A proline in a loop near the C terminus stood out at the binding site of the target, the UPF0235 protein AMJ72_04490 from Pseudomonadota. The starting binder, a 125-residue nanobody, gathered side chains from all its CDRs around that ring. Nothing here was measured, and every structure and outcome came from computational prediction.

Target sequence: MPAWCRRDGPDLVLIVHLQPRASHDELAGIAGEALKIRIAAPPVDGKANDRLIIFLARVFDVPRSMVRLEHGASGRHKRVRVRSPRRLPPGFDWP

Starting nanobody: EVQLVESGGGVVQPGGSLRLSCAASGFTLSDYLTYWYRQAAGIERELIAYIMPGDIIFYVDSVKGRFTISRDNSENTMYLQMNSLRAEDTGLYYCARAEYETTSGGQATPVIDHWGQGTLVTVSS

The two are predicted to dock like this:
Amino acid sequence: MPAWCRRDGPDLVLIVHLQPRASHDELAGIAGEALKIRIAAPPVDGKANDRLIIFLARVFDVPRSMVRLEHGASGRHKRVRVRSPRRLPPGFDWP
Amino acid sequence: EVQLVESGGGVVQPGGSLRLSCAASGFTLSDYLTYWYRQAAGIERELIAYIMPGDIIFYVDSVKGRFTISRDNSENTMYLQMNSLRAEDTGLYYCARAEYETTSGGQATPVIDHWGQGTLVTVSS
Repeated sequence: MPAWCRRDGPDLVLIVHLQPRASHDELAGIAGEALKIRIAAPPVDGKANDRLIIFLARVFDVPRSMVRLEHGASGRHKRVRVRSPRRLPPGFDWP
Repeated sequence: EVQLVESGGGVVQPGGSLRLSCAASGFTLSDYLTYWYRQAAGIERELIAYIMPGDIIFYVDSVKGRFTISRDNSENTMYLQMNSLRAEDTGLYYCARAEYETTSGGQATPVIDHWGQGTLVTVSS
């Protein structure tokens, strides 16, 4: 079972390492025990967190309300819940 | 009819650059998950990068920081900019398209349904 992702019933719980100030939003692979995600937003006023939520909603094809930041609002390592993901991006070993 | 045509391959020295193109017809590129794969002699095809609808991009570790995937929707063409090329990057480069198929669990997974014929990249001195 990978450290960066687990199932909780129909949900995915992700450990995310957020890299703000990117040129674009990107699934950037696995770094240690976290899914690395680049976000094209500054790390101020919750902008990177908001864009991360929108990005993950697009990745997993769910409404924004189905993506929730559970821990790490002020840090770069975050726990994010994706409720009932409708699709999975290729290139990762999803549980 | 769906077609993918790669171009831009060639011979380049180590450290050099090439830009590959994948011209798509019969579908709108930005509506589909599209990939770059490569195949070296004696090795199965390996994923290099992809771009999903909504411009969600992924690279494998071996090409991060050196390769850039992009799309020009007005030309319905996907690109792979390859910088800092190494001998290990030699191979036949393919673009591919996938559709998502719903599994028994209700989650969709990608299934590649079309490949291009490939363009050859040779990195040698």

Numbering runs sequentially along each chain, with no antibody scheme. The proline, target P90, lay against binder L33, Y35, Y50 and P110. Beside it, CDR3 followed the target loop from P85 to L88. CDR2 paired its backbone with target L27 in a strand and set binder I56 against target F55, R58 and V59 in a helix. Each step was made on the best design up to that point, called the parent sequence.

Step 1 made two CDR3 replacements, G to I at position 106 and Q to I at position 107. The glycine had only grazed target R86, while the glutamine hydrogen-bonded to target R7 and rested on P85. The variant tied with the parent sequence on predicted affinity and was not kept. Binder I106 found no lasting partner, and I107 lay against target R87 and L88. The new nonpolar contact may have offset the lost hydrogen bond.

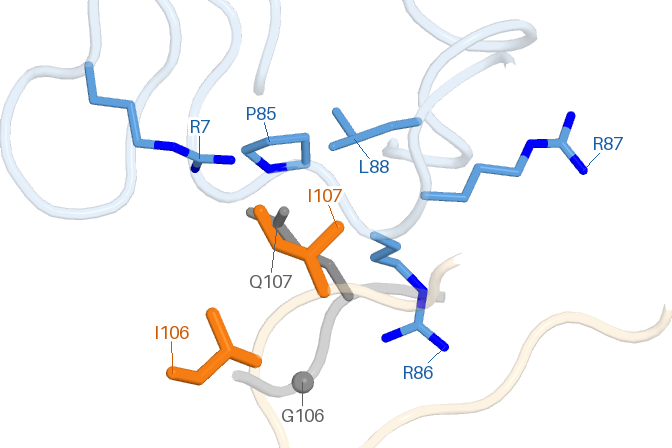
G to I at position 106 and Q to I at position 107 near target R7 and P85 to L88, with old side chains gray, new ones orange and target residues blue. These views use one predicted model apiece and draw its polar contacts as dashes; the text follows the consensus of the predictions, so the two can differ.

Step 2 combined D to A at position 55 in CDR2 with G to D at position 106. The aspartate had no steady target contact, and the glycine just reached target R86. As modelled, the variant engaged the target far less strongly than the parent sequence and was dropped. It could not be placed reliably, and the sparse earlier contacts did not explain why. Either residue might have helped shape its loop.

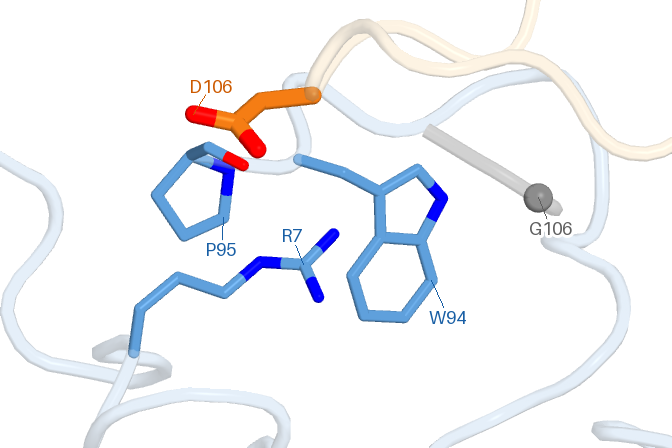
G to D at position 106, overlaid on the parent pose, with target R7, W94 and P95.

Step 3 paired F to P at position 58 in CDR2 with P to M at position 110 in CDR3. The old residues touched target F92 and P90, respectively. One would expect this variant to bind far more weakly than the parent sequence, which stayed. No dependable complex emerged. Proline could have distorted the backbone beside the strand pairing, or methionine could have crowded target P90.

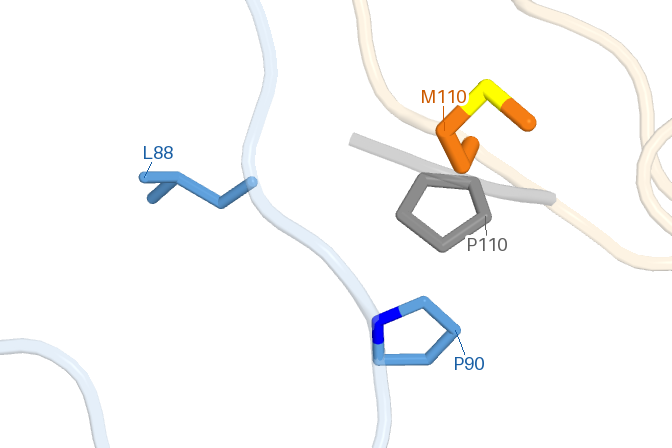
P to M at position 110, overlaid on the parent pose, with target L88 and P90.

Step 4 joined I to L at position 57 in CDR2 with Q to I at position 107. Binder I57 shared a backbone hydrogen bond with target L27, and binder Q107 met target R7 and P85. The variant won on predicted affinity and became the parent sequence. Its L57 kept that bond, added another to the backbone of target D25 and leaned on target H24 and E26, while its I107 settled on target R87 and L88. Binder M52 lost touch with target P89, and binder A108 with target R87 and L88. The longer backbone pairing was a plausible source of the gain, though neither replacement was tested alone.

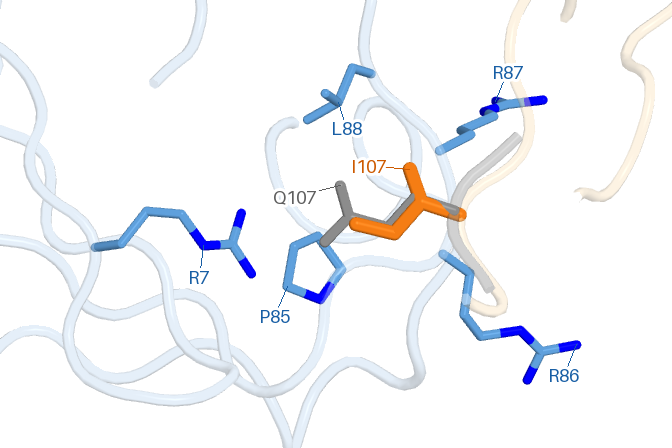
Q to I at position 107, with target R7 and P85 to L88.

Step 5 changed L to I at position 33, a CDR1 residue resting on target P90. The variant was predicted to engage the target less strongly than the parent sequence and was set aside. Isoleucine still touched the proline, and binder A108 regained target R87, so the contacts offered no clear cause. Branching nearer the backbone may have fitted the ring less well.

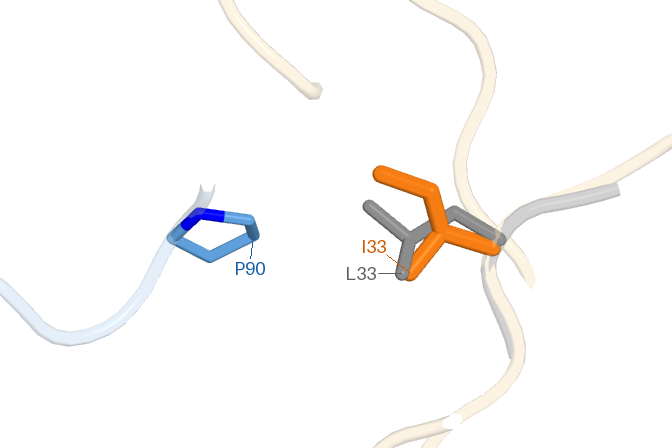
L to I at position 33, with target P90.

Step 6 introduced I to Y at position 56 and A to E at position 108. The CDR2 isoleucine sat among target L27, F55, R58 and V59, and the CDR3 alanine bonded backbone to backbone with target R86. Binding would be expected to be far weaker than for the parent sequence, which was retained. The variant had no trustworthy placement. Tyrosine may have been too large and polar for that mostly hydrophobic patch, although the glutamate could also have contributed.

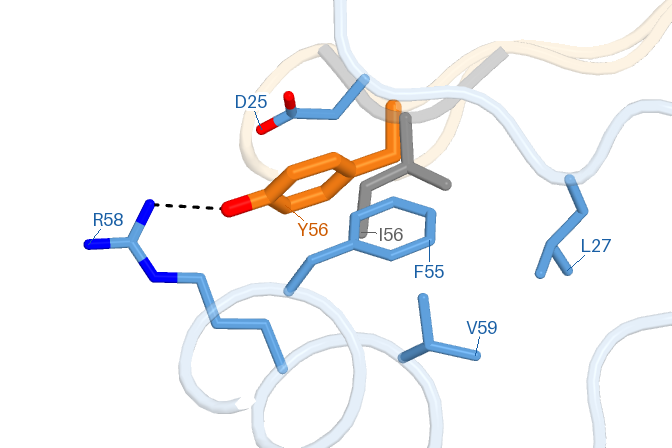
I to Y at position 56, with target D25, L27, F55, R58 and V59.

Step 7 exchanged aromatics, Y to W at position 35 and F to Y at position 58. The old tyrosine touched target P90, and the phenylalanine lay against target L27, G91 and F92. Against the parent sequence, the variant lost on computed affinity and was discarded. Binder W35 still met the proline, but binder Y58 kept only target F92. Binder L57 also slipped off target E26, while binder M52 regained target P89. An added hydroxyl in nonpolar surroundings, or the bulkier indole, may have shifted CDR2.

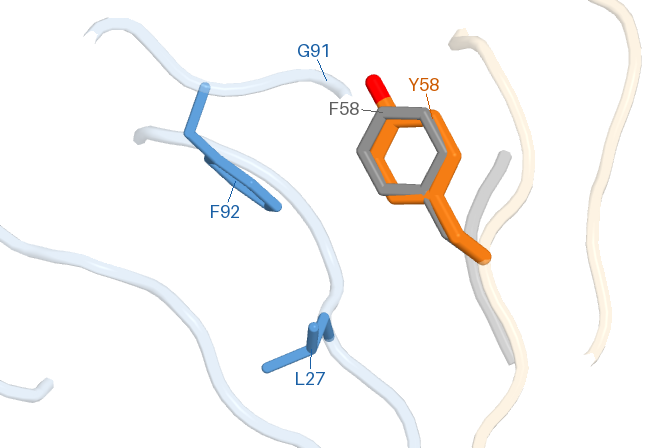
F to Y at position 58, with target L27, G91 and F92.

Step 8 made P to A at position 110, where the binder's proline lay on target P90. In the prediction, the variant engaged the target about as strongly as the parent sequence, which stayed in place. Alanine only brushed target P90, and CDR2 lost some packing on target E26 and G91. Binder K64 came near the like charge of target K36, but binder A108 recovered target R87 and its backbone bond to target L88. These shifts probably balanced out.

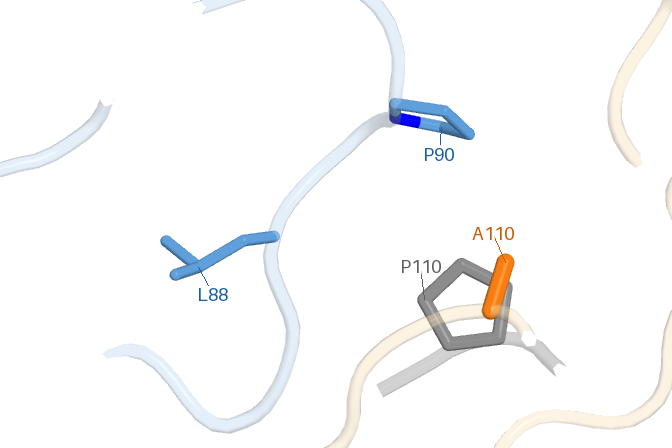
P to A at position 110, with target L88 and P90.

Step 9 combined Y to W at position 100 in CDR3 with P to A at position 110. The tyrosine rested on target R87 and hydrogen-bonded to the backbone of L88, and the proline touched target P90. One would expect far tighter binding than from the parent sequence, and both replacements were carried forward. Binder W100 gave up the hydrogen bond but spread across target R87, L88 and P89. Binder A110 sat on target P90, and binder A108 again recovered target R87 and L88. Since the alanine alone had been neutral, the gain likely came from the broad indole covering more of the loop, perhaps helped by its smaller neighbour.

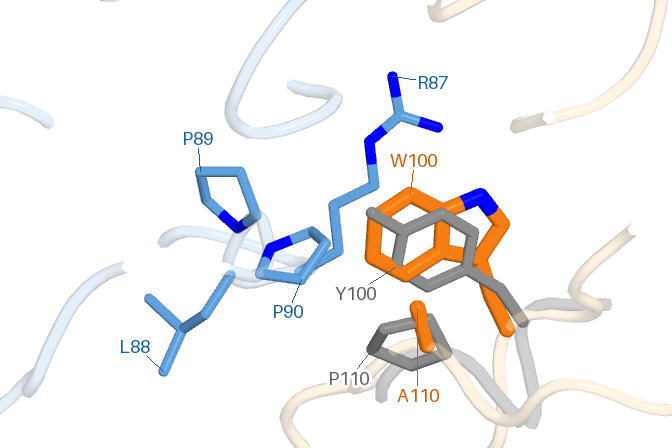
Y to W at position 100 and P to A at position 110, with target R87 to P90.

Step 10 tried Y to N at position 35 and Y to W at position 59. These tyrosines contacted target P90 and E26, respectively. The variant lost to the parent sequence on predicted affinity and went no further. Binder N35 made no steady contact, whereas binder W59 reached target H24 as well as E26. Uncovering one side of the proline probably cost more than the extra contact returned.

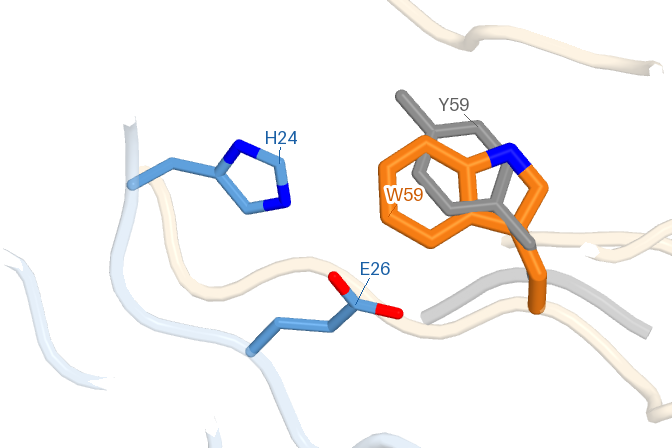
Y to W at position 59, with target H24 and E26.

Step 11 made L to F at position 33 and L to Y at position 57. The first leucine touched target P90, and the second lay on target H24 and E26 while pairing with the backbone of D25 and L27. The modelled variant engaged the target far less strongly than the parent sequence and was rejected. Its position on the target was uncertain. Either rigid ring may have overfilled a space that suited leucine.

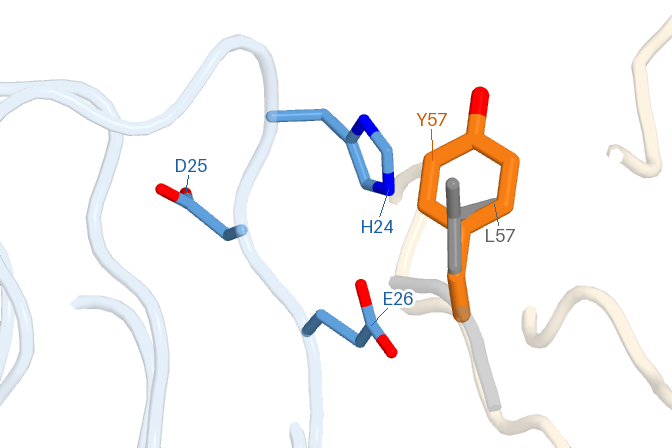
L to Y at position 57, with target H24, D25 and E26.

Step 12 paired L to F at position 57 with A to H at position 108. The leucine ran along target H24 to L27, and the alanine touched target R87 between backbone bonds to R86 and L88. The variant would be expected to bind far more weakly, so the parent sequence stood. Histidine preserved the alanine's contacts, but phenylalanine lost target E26 and the bond to D25. Binder W100 also lost target L88, although binder G54 gained a backbone hydrogen bond to target R58. The shortened pairing was a reasonable suspect, but an effect of the histidine could not be excluded.

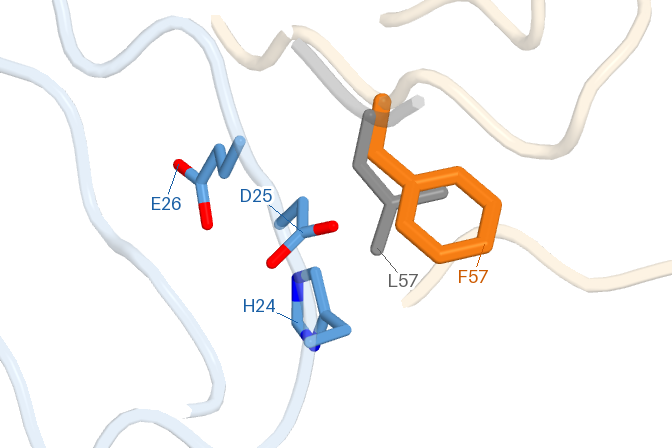
L to F at position 57, with target H24, D25 and E26.

Step 13 changed only A to K at position 108, where alanine lay on target R87 and bonded to the backbone of R86 and L88. The variant won on predicted affinity and became the parent sequence. Lysine made the same contacts, which left the gain unexplained. A positive charge beside target arginines would not ordinarily help, but the long aliphatic stem may have packed more fully against target R87.

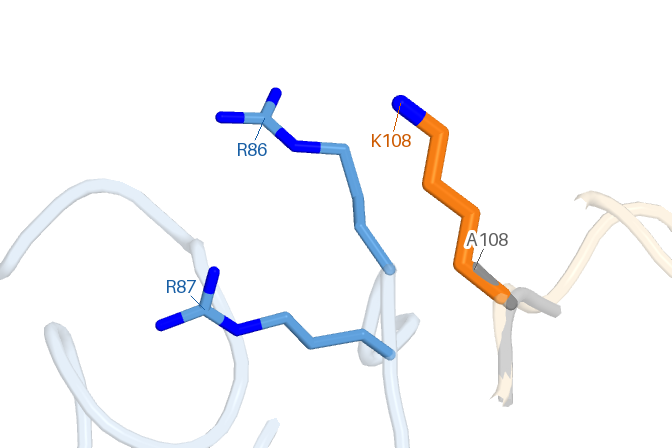
A to K at position 108, with target R86 and R87.

Step 14 altered CDR2 with Y to Q at position 50 and Y to A at position 59. Binder Y50 both pressed on target P90 and hydrogen-bonded to its backbone, and binder Y59 rested on target E26. The variant was computed to engage the target far less strongly than the parent sequence and was not kept. No reliable arrangement was found. Losing aromatic surface at both sites probably mattered, in unknown shares.

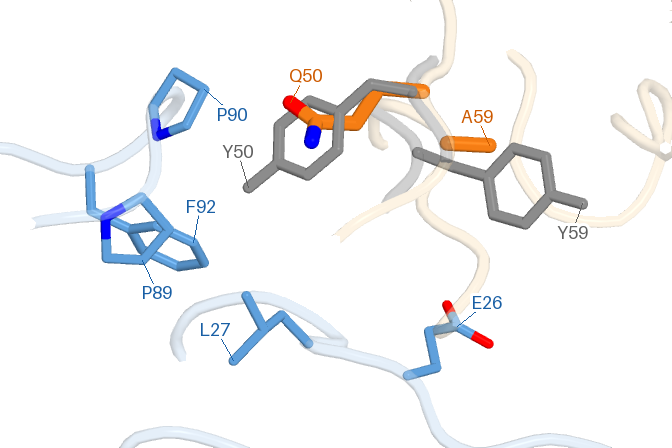
Y to Q at position 50 and Y to A at position 59, overlaid on the parent pose, with target E26, L27, P89, P90 and F92.

Step 15 combined Y to I at position 50 with K to L at position 108. The tyrosine held target P90, and the lysine followed target R86 to L88. One would expect far weaker binding than from the parent sequence, which remained. The complex was too uncertain to interpret. Leucine could in principle keep the lysine's backbone bonds, whereas isoleucine lacks the tyrosine's hydroxyl and flat face, making position 50 the likelier cause.

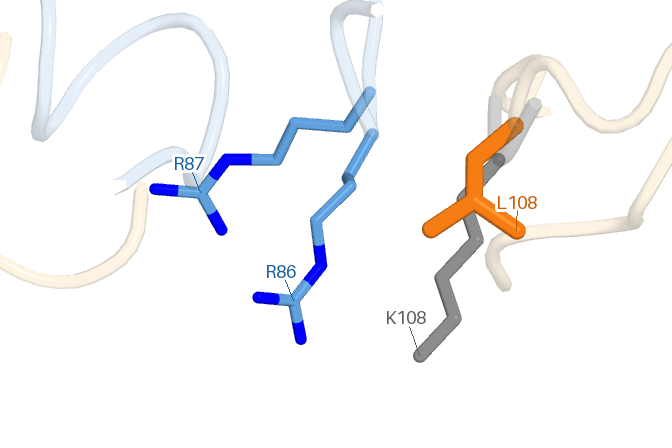
K to L at position 108, with target R86 and R87.

Step 16 made T to S at position 109 and A to G at position 110 in CDR3. The threonine skimmed target L88, and the alanine sat on target P90. The variant lost heavily to the parent sequence on predicted affinity and was dropped. Neither new residue held a steady contact. Each replacement removed a methyl group, and glycine may also have loosened the loop.

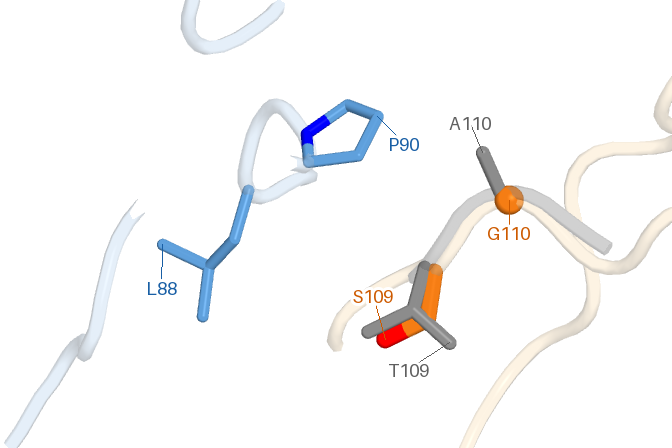
T to S at position 109 and A to G at position 110, with target L88 and P90.

Step 17 changed T to R at position 109, where threonine had only a glancing contact with target L88. As modelled, the variant engaged the target about as strongly as the parent sequence and was not adopted. Arginine lay more fully on target L88, but the cost of ordering a long, charged side chain may have cancelled that benefit.

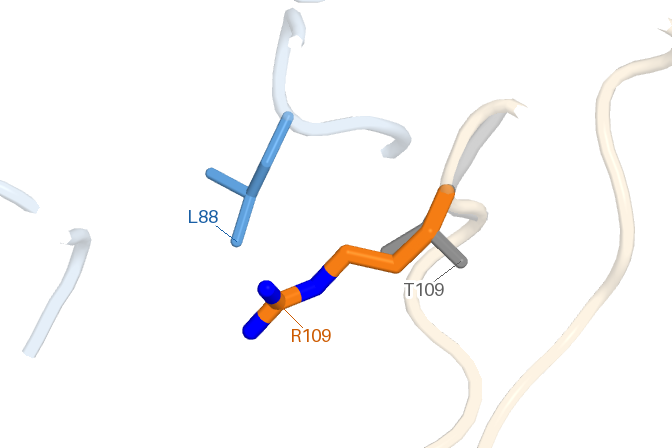
T to R at position 109, with target L88.

Step 18 made L to I at position 33 in the current background, with the leucine still on target P90. The variant would be expected to bind more weakly than the parent sequence, which was kept. Isoleucine touched the same proline, and no other contacts changed. Agreement with step 5 suggested that side-chain shape mattered here, beyond size or hydrophobicity.

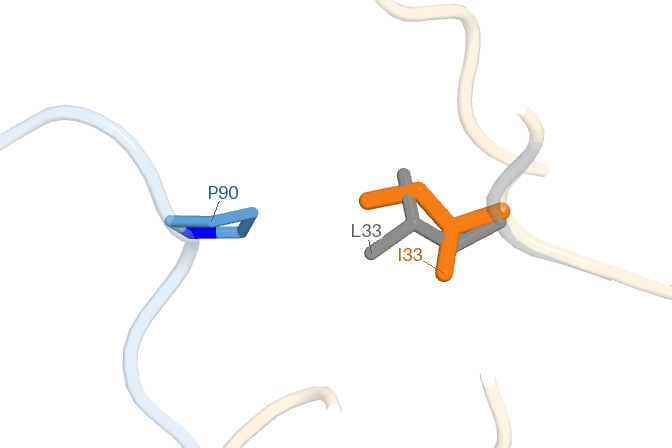
L to I at position 33, beside target P90.

Step 19 paired Y to R at position 50 with I to L at position 107. The tyrosine packed against and hydrogen-bonded to target P90, and the isoleucine covered target R87 and L88. The variant lost to the parent sequence by a wide margin on predicted affinity and was discarded. It had no convincing bound position. A flexible, charged side chain beside the nonpolar proline seemed the harsher replacement, though the leucine was not tested separately.

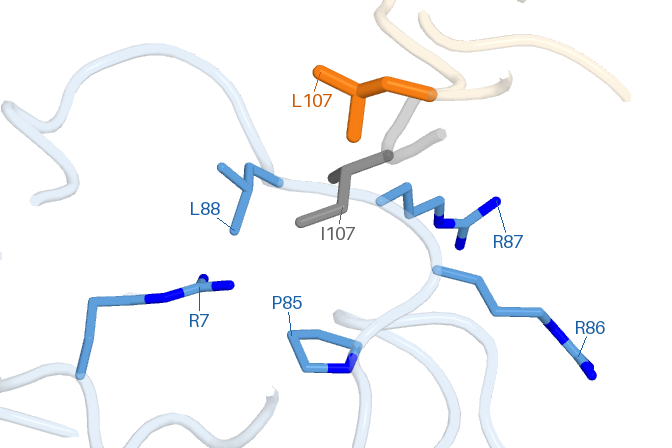
I to L at position 107, overlaid on the parent pose, with target R7 and P85 to L88.

The best design overall came from step 13 and was predicted to bind far more tightly than the starting nanobody. It carried the new residues L57, W100, I107, K108 and A110.

Final sequence: EVQLVESGGGVVQPGGSLRLSCAASGFTLSDYLTYWYRQAAGIERELIAYIMPGDILFYVDSVKGRFTISRDNSENTMYLQMNSLRAEDTGLYYCARAEWETTSGGIKTAVIDHWGQGTLVTVSS

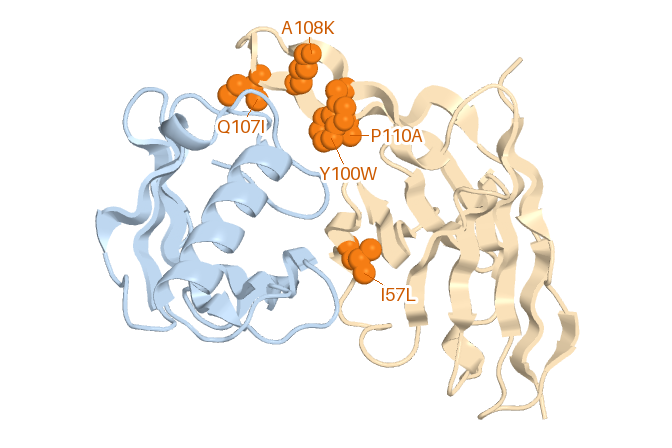
The final complex, with the target pale blue, the binder pale orange and the side chains that differ from the start as orange spheres.

Taken together, the predictions favored a binder that enclosed target P90 with leucine at position 33, tyrosines at 35 and 50, and a compact alanine or proline at 110. Along target R86 to P89, they favored a broad tryptophan at binder position 100, isoleucine at 107, and lysine at 108 with its backbone bonded to the loop. On the strand side, the preferred binder had L57 paired with target D25 and L27, its I56 against the target helix, and its F58 on target L27, G91 and F92.

The clearest thing to avoid was isoleucine at binder position 33. Predicted binding also fell whenever binder Y50 or Y35 was replaced, an aromatic entered position 56 or 57, position 58 lost its phenylalanine, or positions 109 and 110 were trimmed together. Those results all came from paired replacements, so they offered less certain guidance about any single position.